# Designing a nanobody against an HU family DNA-binding protein

The target is an HU family DNA-binding protein from Paracoccus sp.

Target sequence: MNTVSKSDIIRQIAQAHGQTQDNVRASVDALIDAILGHVQAGAKVNLTGLGAFSLQHRPERMGRNPSTGEPVQIAAKDVLKFKPSTQRKA

Starting nanobody, numbered sequentially along the chain: QVQLQESGGGLVQAGGSLRLSCAASGSISNIKRMGWYRQAPGKQRELVAVIVRDIINYADSVKGRFTISRDNAKNTVYLQMDSLRPEDTAVYYCNARDFYRISNSYWGQGTQVTVSS

In silico complex, binder last:
């Protein structure tokens, strides 16, 4: 599996659009910060063409220790959730 | 690596006011989200107010009565609670979250707010 980094994407966008990497990085970082800021404030961020970001609350639950089989408590937490756009026209 | 210290709780008559403070210390350079949660006996912890950089949000039950604010120089968040009601009685917890590692959150020990009728 090939991994494409944020820096790779920035370089590609800069080349494709005749912009400096510094300018593209500033815009990409601002987008990431806007997504993270709004979801952490309780909003759903919808990016047309890609999907939607939100925080998902995962409640406290019981799991199992895979080595012993004994029950263990898994703490509640919030995680970043992404839901892709579900449909393209056939 | 982040410590949160709440203060300002206490006993107050219905209709009164309290101001909670929460000071953050430690590795706080990426702590941009701070907020207040509360938990009444027998109930689940619920969000009261949150500030994320310059974005503010409130639970519907406290809108117009509570105000969250932040002093960035002191890394302190405040909750001004006005027009208090008995149903606001709870332990109030300060919460802070790493802005980029959103699963990394930190909790204070809580401060009791009791509103008598």
């Amino acid at each position: 599996m090939n991994t494409v980094s944020k820096s790779d994407i920035i370089r590609q966008i800069a080349q494709a659009h005749g912009q400096t990497q510094d300018n593209v990085r500033a815009s990409v970082d601002a987008l990431i910060d806007a997504i993270l800021g709004h979801v952490q404030a309780g909003a759903k961020v919808n990016l047309t063409g890609l999907g939607a970001f939100s925080l998902q609350h995962r409640p406290e639950r019981m799991g199992r220790n895979p080595s012993t089989g004994e029950p263990v408590q898994i703490a509640a937490k919030d995680v970043l959730k992404f839901k892709p756009s579900t449909q393209r026209k056939a | 690596q982040v410590q949160l210290q709440e203060s300002g709780g206490g006993l107050v008559q219905a209709g009164g006011s309290l101001r909670l403070s929460c000071a953050a210390s430690g590795s706080i350079s990426n702590i941009k989200r701070m907020g207040w949660y509360r938990q009444a006996p027998g109930k689940q912890r619920e969000l009261v107010a949150v500030i994320v950089r310059d974005i503010i949000n409130y639970a519907d039950s406290v809108k117009g009565r509570f105000t969250i604010s932040r002093d960035n120089a002191k890394n302190t968040v405040y909750l001004q609670m006005d027009s208090l009601r008995p149903e606001d009685t709870a332990v109030y917890y300060c919460n802070a979250r790493d802005f980029y590692r959103i699963s990394n959150s930190y909790w204070g020990q809580g401060t009791q707010v009791t509103v008598s009728s």

All structures and outcomes here come from computation rather than experiment.

## Mutant 1

Problem: What do R97D and F99D, both in the nanobody's CDR3, do to the starting design?

Solution: The mutant ranks worse, so the start remains the running best. Arg97 forms a salt bridge with target Asp78, while Phe99 lies against target Asp33, Leu36 and Gly37. The mutant cannot be placed reliably. Each new aspartate may be repelled by a target aspartate, but their effects cannot be separated.

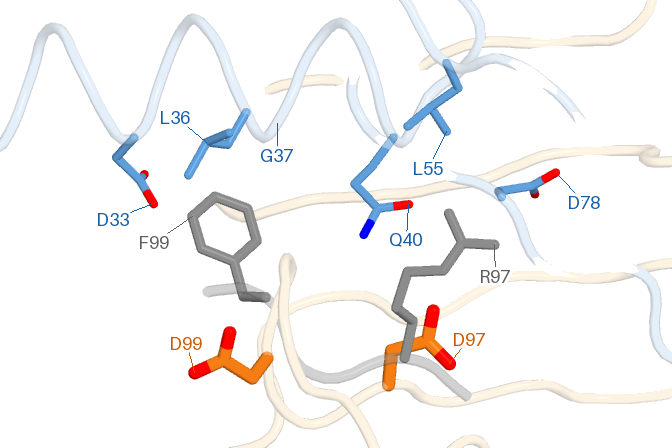
R97D and F99D near target Asp33, Leu36 and Asp78, with old side chains gray, new ones orange and target residues blue. Each close-up shows one of several predicted models, with close polar atoms joined by dashes; the text goes by what most predictions agree on, which may be fewer bonds.

## Mutant 2

Problem: How does F99L fare alone?

Solution: It ranks better and becomes the running best. Leucine loses the ring's contact with target Gly37 but keeps those with Asp33 and Leu36, along with a backbone hydrogen bond to Gln40. Nanobody Asp98 gains its own backbone bond to Gln40, and Ile102 reaches target Asp78. A smaller hydrophobic side chain may let the loop settle more closely.

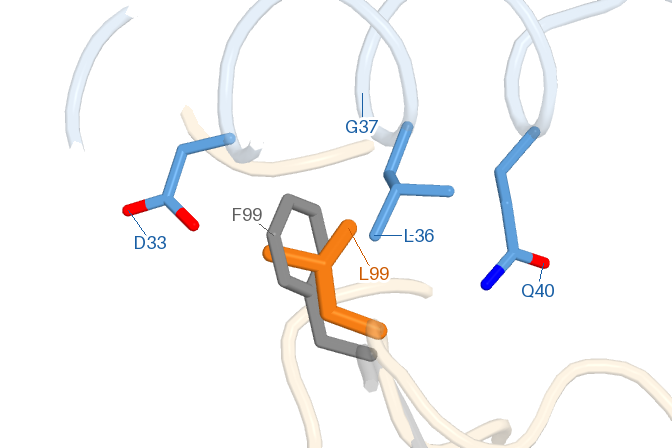
F99L beside target Asp33, Leu36, Gly37 and Gln40.

## Mutant 3

Problem: What follows from I55Y in CDR2?

Solution: This substitution ranks worse and is dropped. Nanobody Ile55 rests on Gly37, His38 and Ala41 of a target helix. Tyrosine leaves the binding position uncertain, perhaps because its larger ring is hard to accommodate in this version of the nanobody.

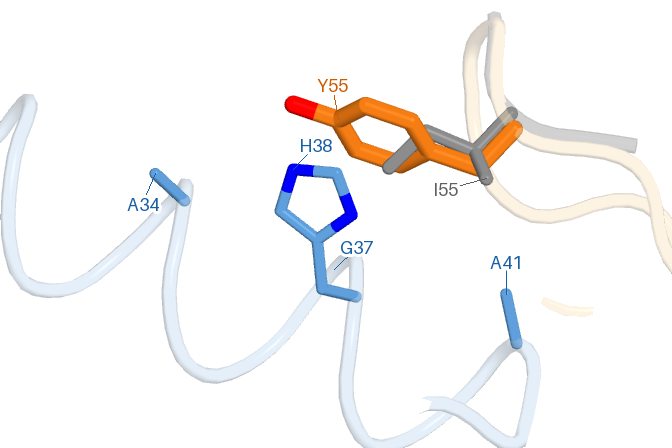
I55Y with target Gly37, His38 and Ala41.

## Mutant 4

Problem: How does the design respond to N57F in CDR2?

Solution: It ranks much worse, and Asn57 stays. The asparagine makes a hydrogen bond to the backbone of target Ala41. Phenylalanine's side chain cannot supply that bond and adds bulk, which may explain why no dependable complex emerges.

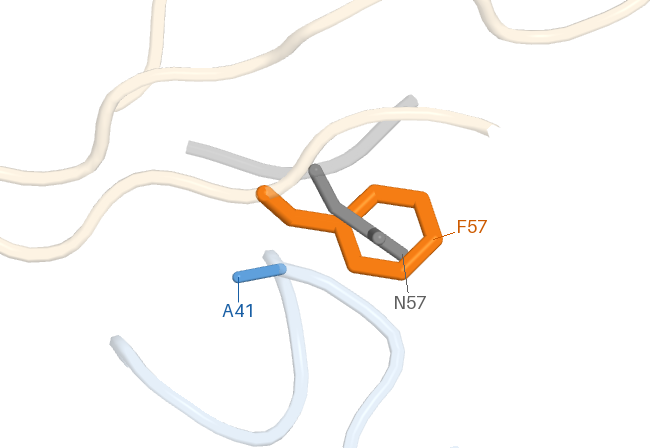
N57F next to target Ala41.

## Mutant 5

Problem: What happens with R53K in CDR2 and I102G in CDR3?

Solution: Together they rank much worse, and neither is kept. Arg53 pairs with target Asp33, while Ile102 touches target Gln40, Leu55, Asp78 and Leu80. The mutant's placement is unclear. Lysine preserves the charge whereas glycine removes a whole hydrophobic side chain, making I102G the likelier cause, though this is not tested separately.

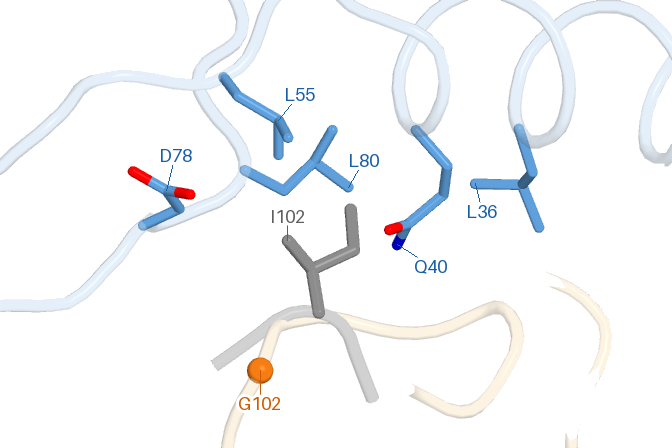
I102G among target Gln40, Leu55, Asp78 and Leu80.

## Mutant 6

Problem: What is the effect of I55F?

Solution: The mutant ranks worse and is set aside. No reliable arrangement replaces the fit of Ile55 against target Gly37, His38 and Ala41. Phenylalanine lacks tyrosine's hydroxyl, so the shared ring seems the likelier difficulty in this background.

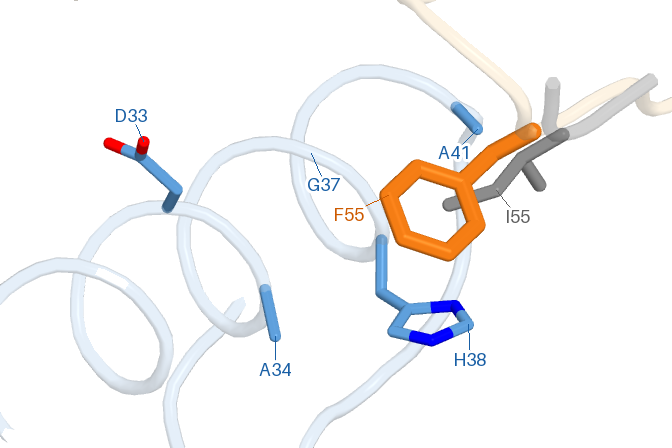
I55F alongside target Gly37, His38 and Ala41.

## Mutant 7

Problem: Where does N57T leave the design?

Solution: It ranks worse, leaving the running best unchanged, and its contacts are uncertain. Threonine is polar but shorter than asparagine, so it may not reach the backbone of target Ala41. Both substitutions here suggest that the geometry of this hydrogen bond matters.

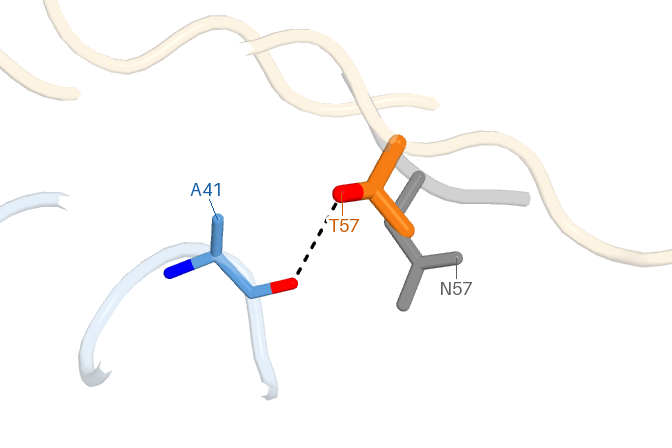
N57T near target Ala41.

## Mutant 8

Problem: What comes of N104L and S105E in CDR3?

Solution: The pair ranks better, and both join F99L in the running best. Neither position touches the target consistently, before or after, so contacts do not explain the gain. An effect on loop shape is possible, but neither substitution can be credited alone.

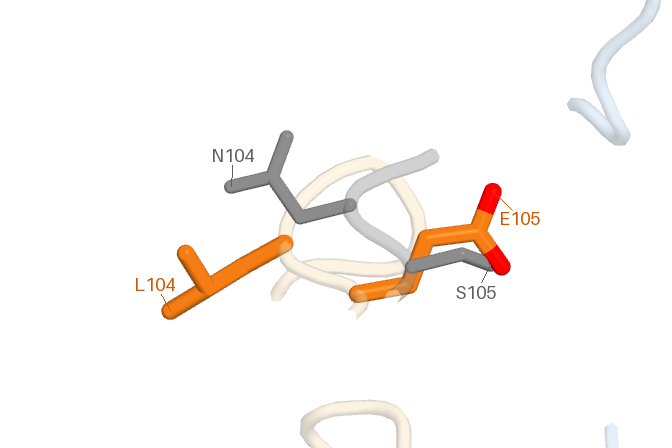
N104L and S105E, with no target residue close enough to be drawn.

## Mutant 9

Problem: How does R53F compare with the running best?

Solution: It ranks better and is carried forward. The salt bridge from Arg53 to target Asp33 disappears, and the new ring lies against Asp33 and Gly37. Nanobody Leu99 also renews its contact with Asp33. Glycine leaves an open spot on the helix, and covering it may be worth more than an ion pair that competes with water.

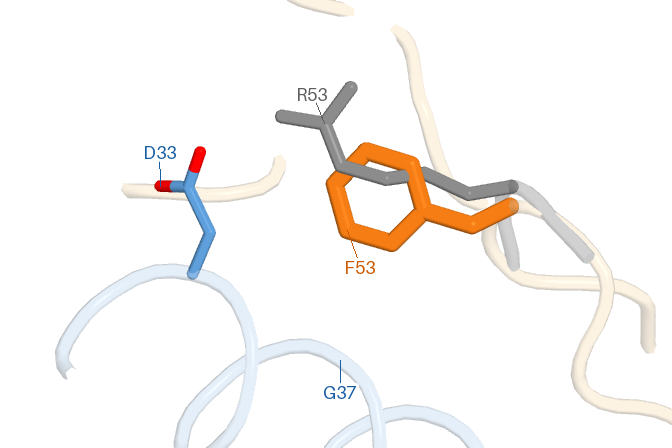
R53F beside target Asp33 and Gly37.

## Mutant 10

Problem: What does L99M do?

Solution: The mutant ranks worse, so leucine is retained. Methionine keeps the contacts with target Asp33 and Leu36 and the backbone bond to Gln40, but nanobody Phe53 loses touch with target Gly37. The longer, more flexible side chain may disturb the neighboring ring's fit.

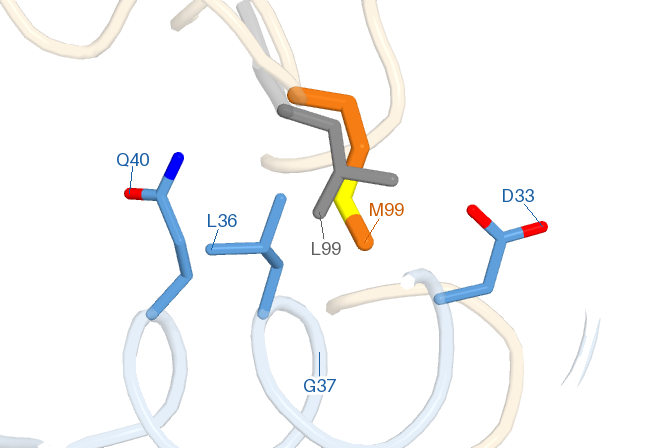
L99M with target Asp33, Leu36, Gly37 and Gln40.

## Mutant 11

Problem: How do R33Q in CDR1 and I102F in CDR3 fare together?

Solution: They rank much worse and are discarded. Nanobody Arg33 leans on target Gln40 and hydrogen-bonds to its backbone, while Ile102 meets target Gln40, Asp78 and Leu80. The mutant has no trustworthy placement. Glutamine may be too short to replace arginine, or the ring may fit poorly, and this pair alone cannot tell us which.

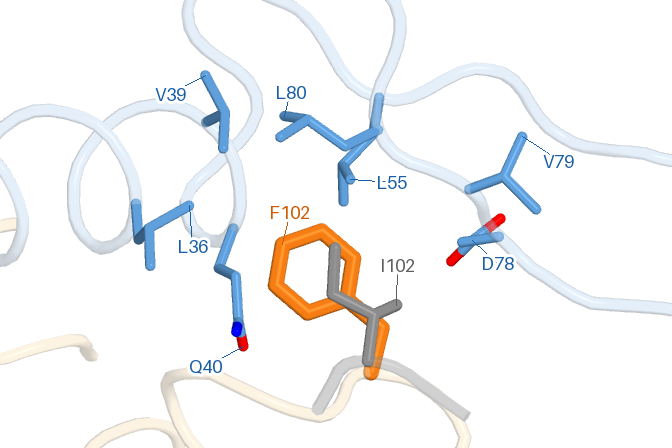
I102F near target Gln40, Asp78 and Leu80.

## Mutant 12

Problem: What results from combining I55Y with I102F?

Solution: This combination ranks better, and both substitutions enter the running best. Tyr55 keeps target Gly37 and His38 but loses Ala41. Phe102 gives up target Asp78, keeps Gln40 and Leu80, and adds Leu36, Val39, Leu55 and Val79, apparently filling a hydrophobic patch between helix and strands.

Neither substitution is isolated here. Tyrosine ranked worse earlier, so it may depend on Phe102 or on intervening changes such as Phe53, or simply be a tolerated cost. Since Phe102 can be accommodated, R33Q becomes the main suspect in mutant 11.

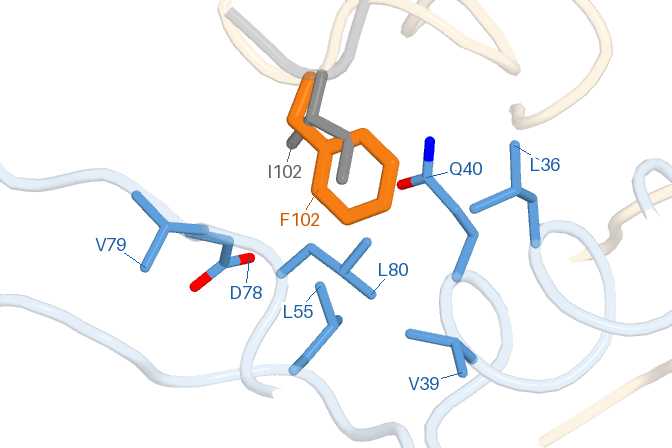
I102F among target Leu36, Val39, Gln40, Leu55, Val79 and Leu80.

## Mutant 13

Problem: What is the outcome of R97Q?

Solution: It ranks much worse, and arginine stays. Arg97 forms a salt bridge with target Asp78 and now also hydrogen-bonds to Gln40. With shorter, neutral glutamine, the complex is poorly defined. This lone substitution suggests that charge and reach matter here, consistent with mutant 1.

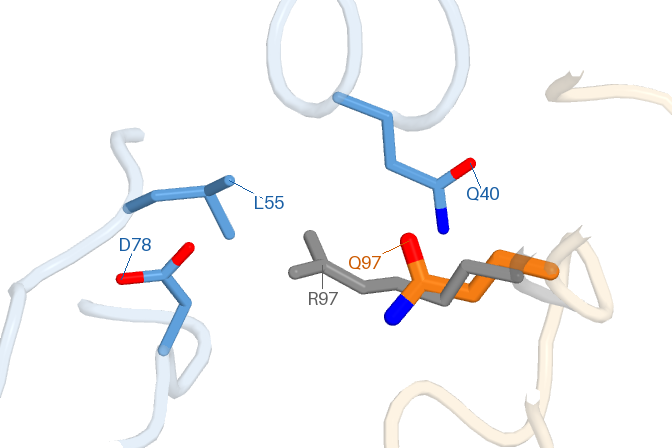
R97Q near target Gln40 and Asp78.

## Mutant 14

Problem: How do V52N and F53A affect the design?

Solution: The mutant ranks much worse and is not kept. In CDR2, Val52 sits against target Gly37, Gln40 and Ala41, and Phe53 covers Asp33 and Gly37. The new contacts cannot be determined. Asparagine brings a polar group to a largely nonpolar spot and alanine removes the ring, so either could weaken the fit.

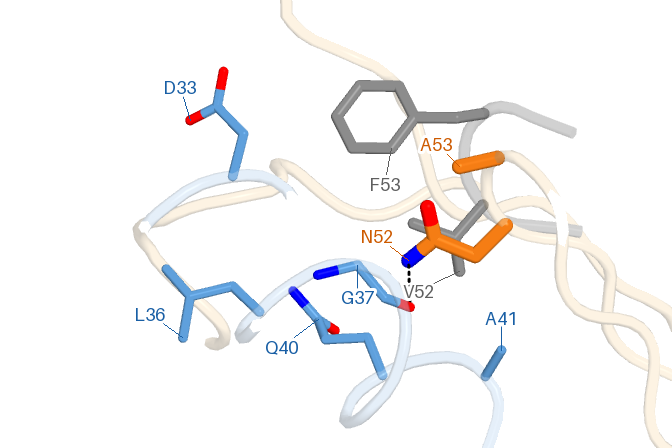
V52N and F53A facing target Asp33, Gly37, Gln40 and Ala41.

## Mutant 15

Problem: What happens when F53M accompanies Y55M?

Solution: The design ranks worse, so both rings remain. Met55 preserves the contacts with target Gly37 and His38, but Met53 only grazes Asp33 and Gly37. A flexible chain probably covers this surface less well than a flat ring, though either substitution may contribute.

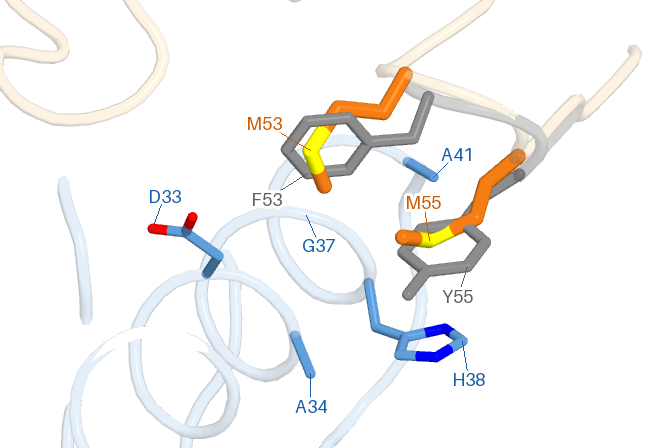
F53M and Y55M along target Asp33, Gly37 and His38.

## Mutant 16

Problem: What do R33L and D98S do together?

Solution: They rank much worse, and the running best stands. Nanobody Arg33 bonds to the backbone of target Gln40, while Asp98 bonds to Gln40 through its own backbone. The mutant cannot be positioned with confidence. Serine could in principle keep its bond and leucine's side chain could not, which points to Arg33 again without isolating it.

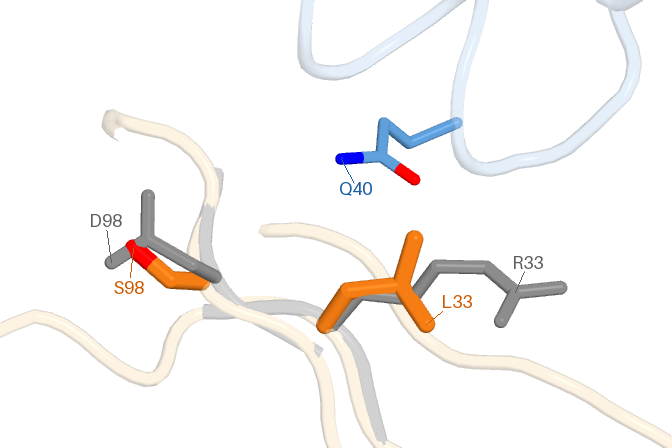
R33L and D98S near target Gln40, with the mutant laid onto the earlier design's pose.

## Mutant 17

Problem: How does L99D fare?

Solution: Aspartate ranks much worse and is not adopted. Leu99 nestles against target Asp33 and Leu36, with a backbone bond to Gln40, whereas the mutant yields no credible complex. A negative charge beside Asp33 and the loss of hydrophobic contact with Leu36 are plausible causes.

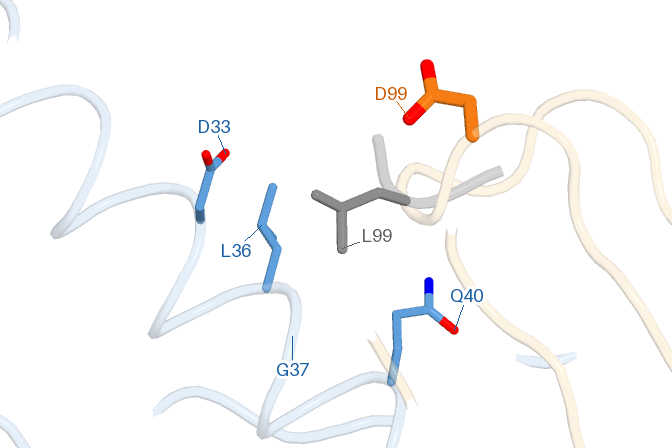
L99D beside target Asp33, Leu36 and Gln40.

## The overall best design

Mutant 12 is the overall best, carrying R53F, I55Y, F99L, I102F, N104L and S105E. It ranks much better than the start, and its predicted interface is moderately confident.

Final sequence: QVQLQESGGGLVQAGGSLRLSCAASGSISNIKRMGWYRQAPGKQRELVAVIVFDYINYADSVKGRFTISRDNAKNTVYLQMDSLRPEDTAVYYCNARDLYRFSLEYWGQGTQVTVSS

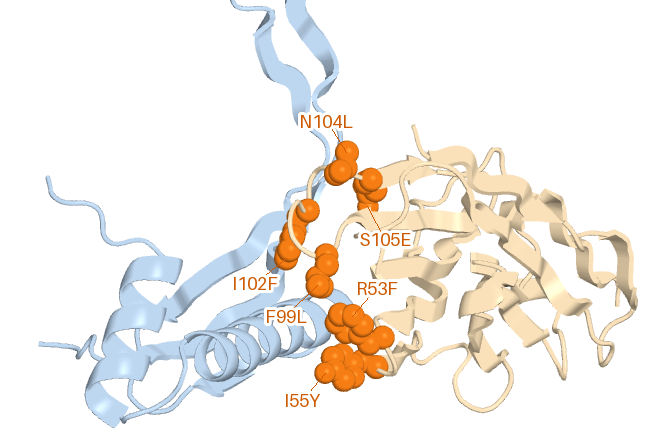
The whole final complex, with the target pale blue, the nanobody pale orange and side chains that differ from the start as orange spheres.

## What this target wants from a binder

The predictions favor hydrophobic cover over the target helix from Asp33 to Ala41. Nanobody Phe53 lies over Gly37, Val50 and Val52 meet Ala41, and Leu99 suits the spot beside Leu36 better than phenylalanine, methionine or aspartate. Phe102 reaches the patch around target Val39, Leu55 and Leu80, although its benefit appears only together with Tyr55, which rests on target His38.

Specific polar contacts surround this cover. The predictions favor Arg97 opposite target Asp78, Asn57 at the backbone of Ala41 and, less directly, Arg33 at the backbone of Gln40. The backbones of nanobody residues 98 and 99 also bond to Gln40, and Tyr100 bonds to target Asp33.

The predictions argue against aspartate at nanobody position 99, losing the charge at 97 and replacing Asn57. Paired substitutions also caution against replacing Arg33, making position 52 polar or stripping the side chains at 53 and 102. A ring at position 55 is favored only in combination, so it should be judged along with the rest of the interface.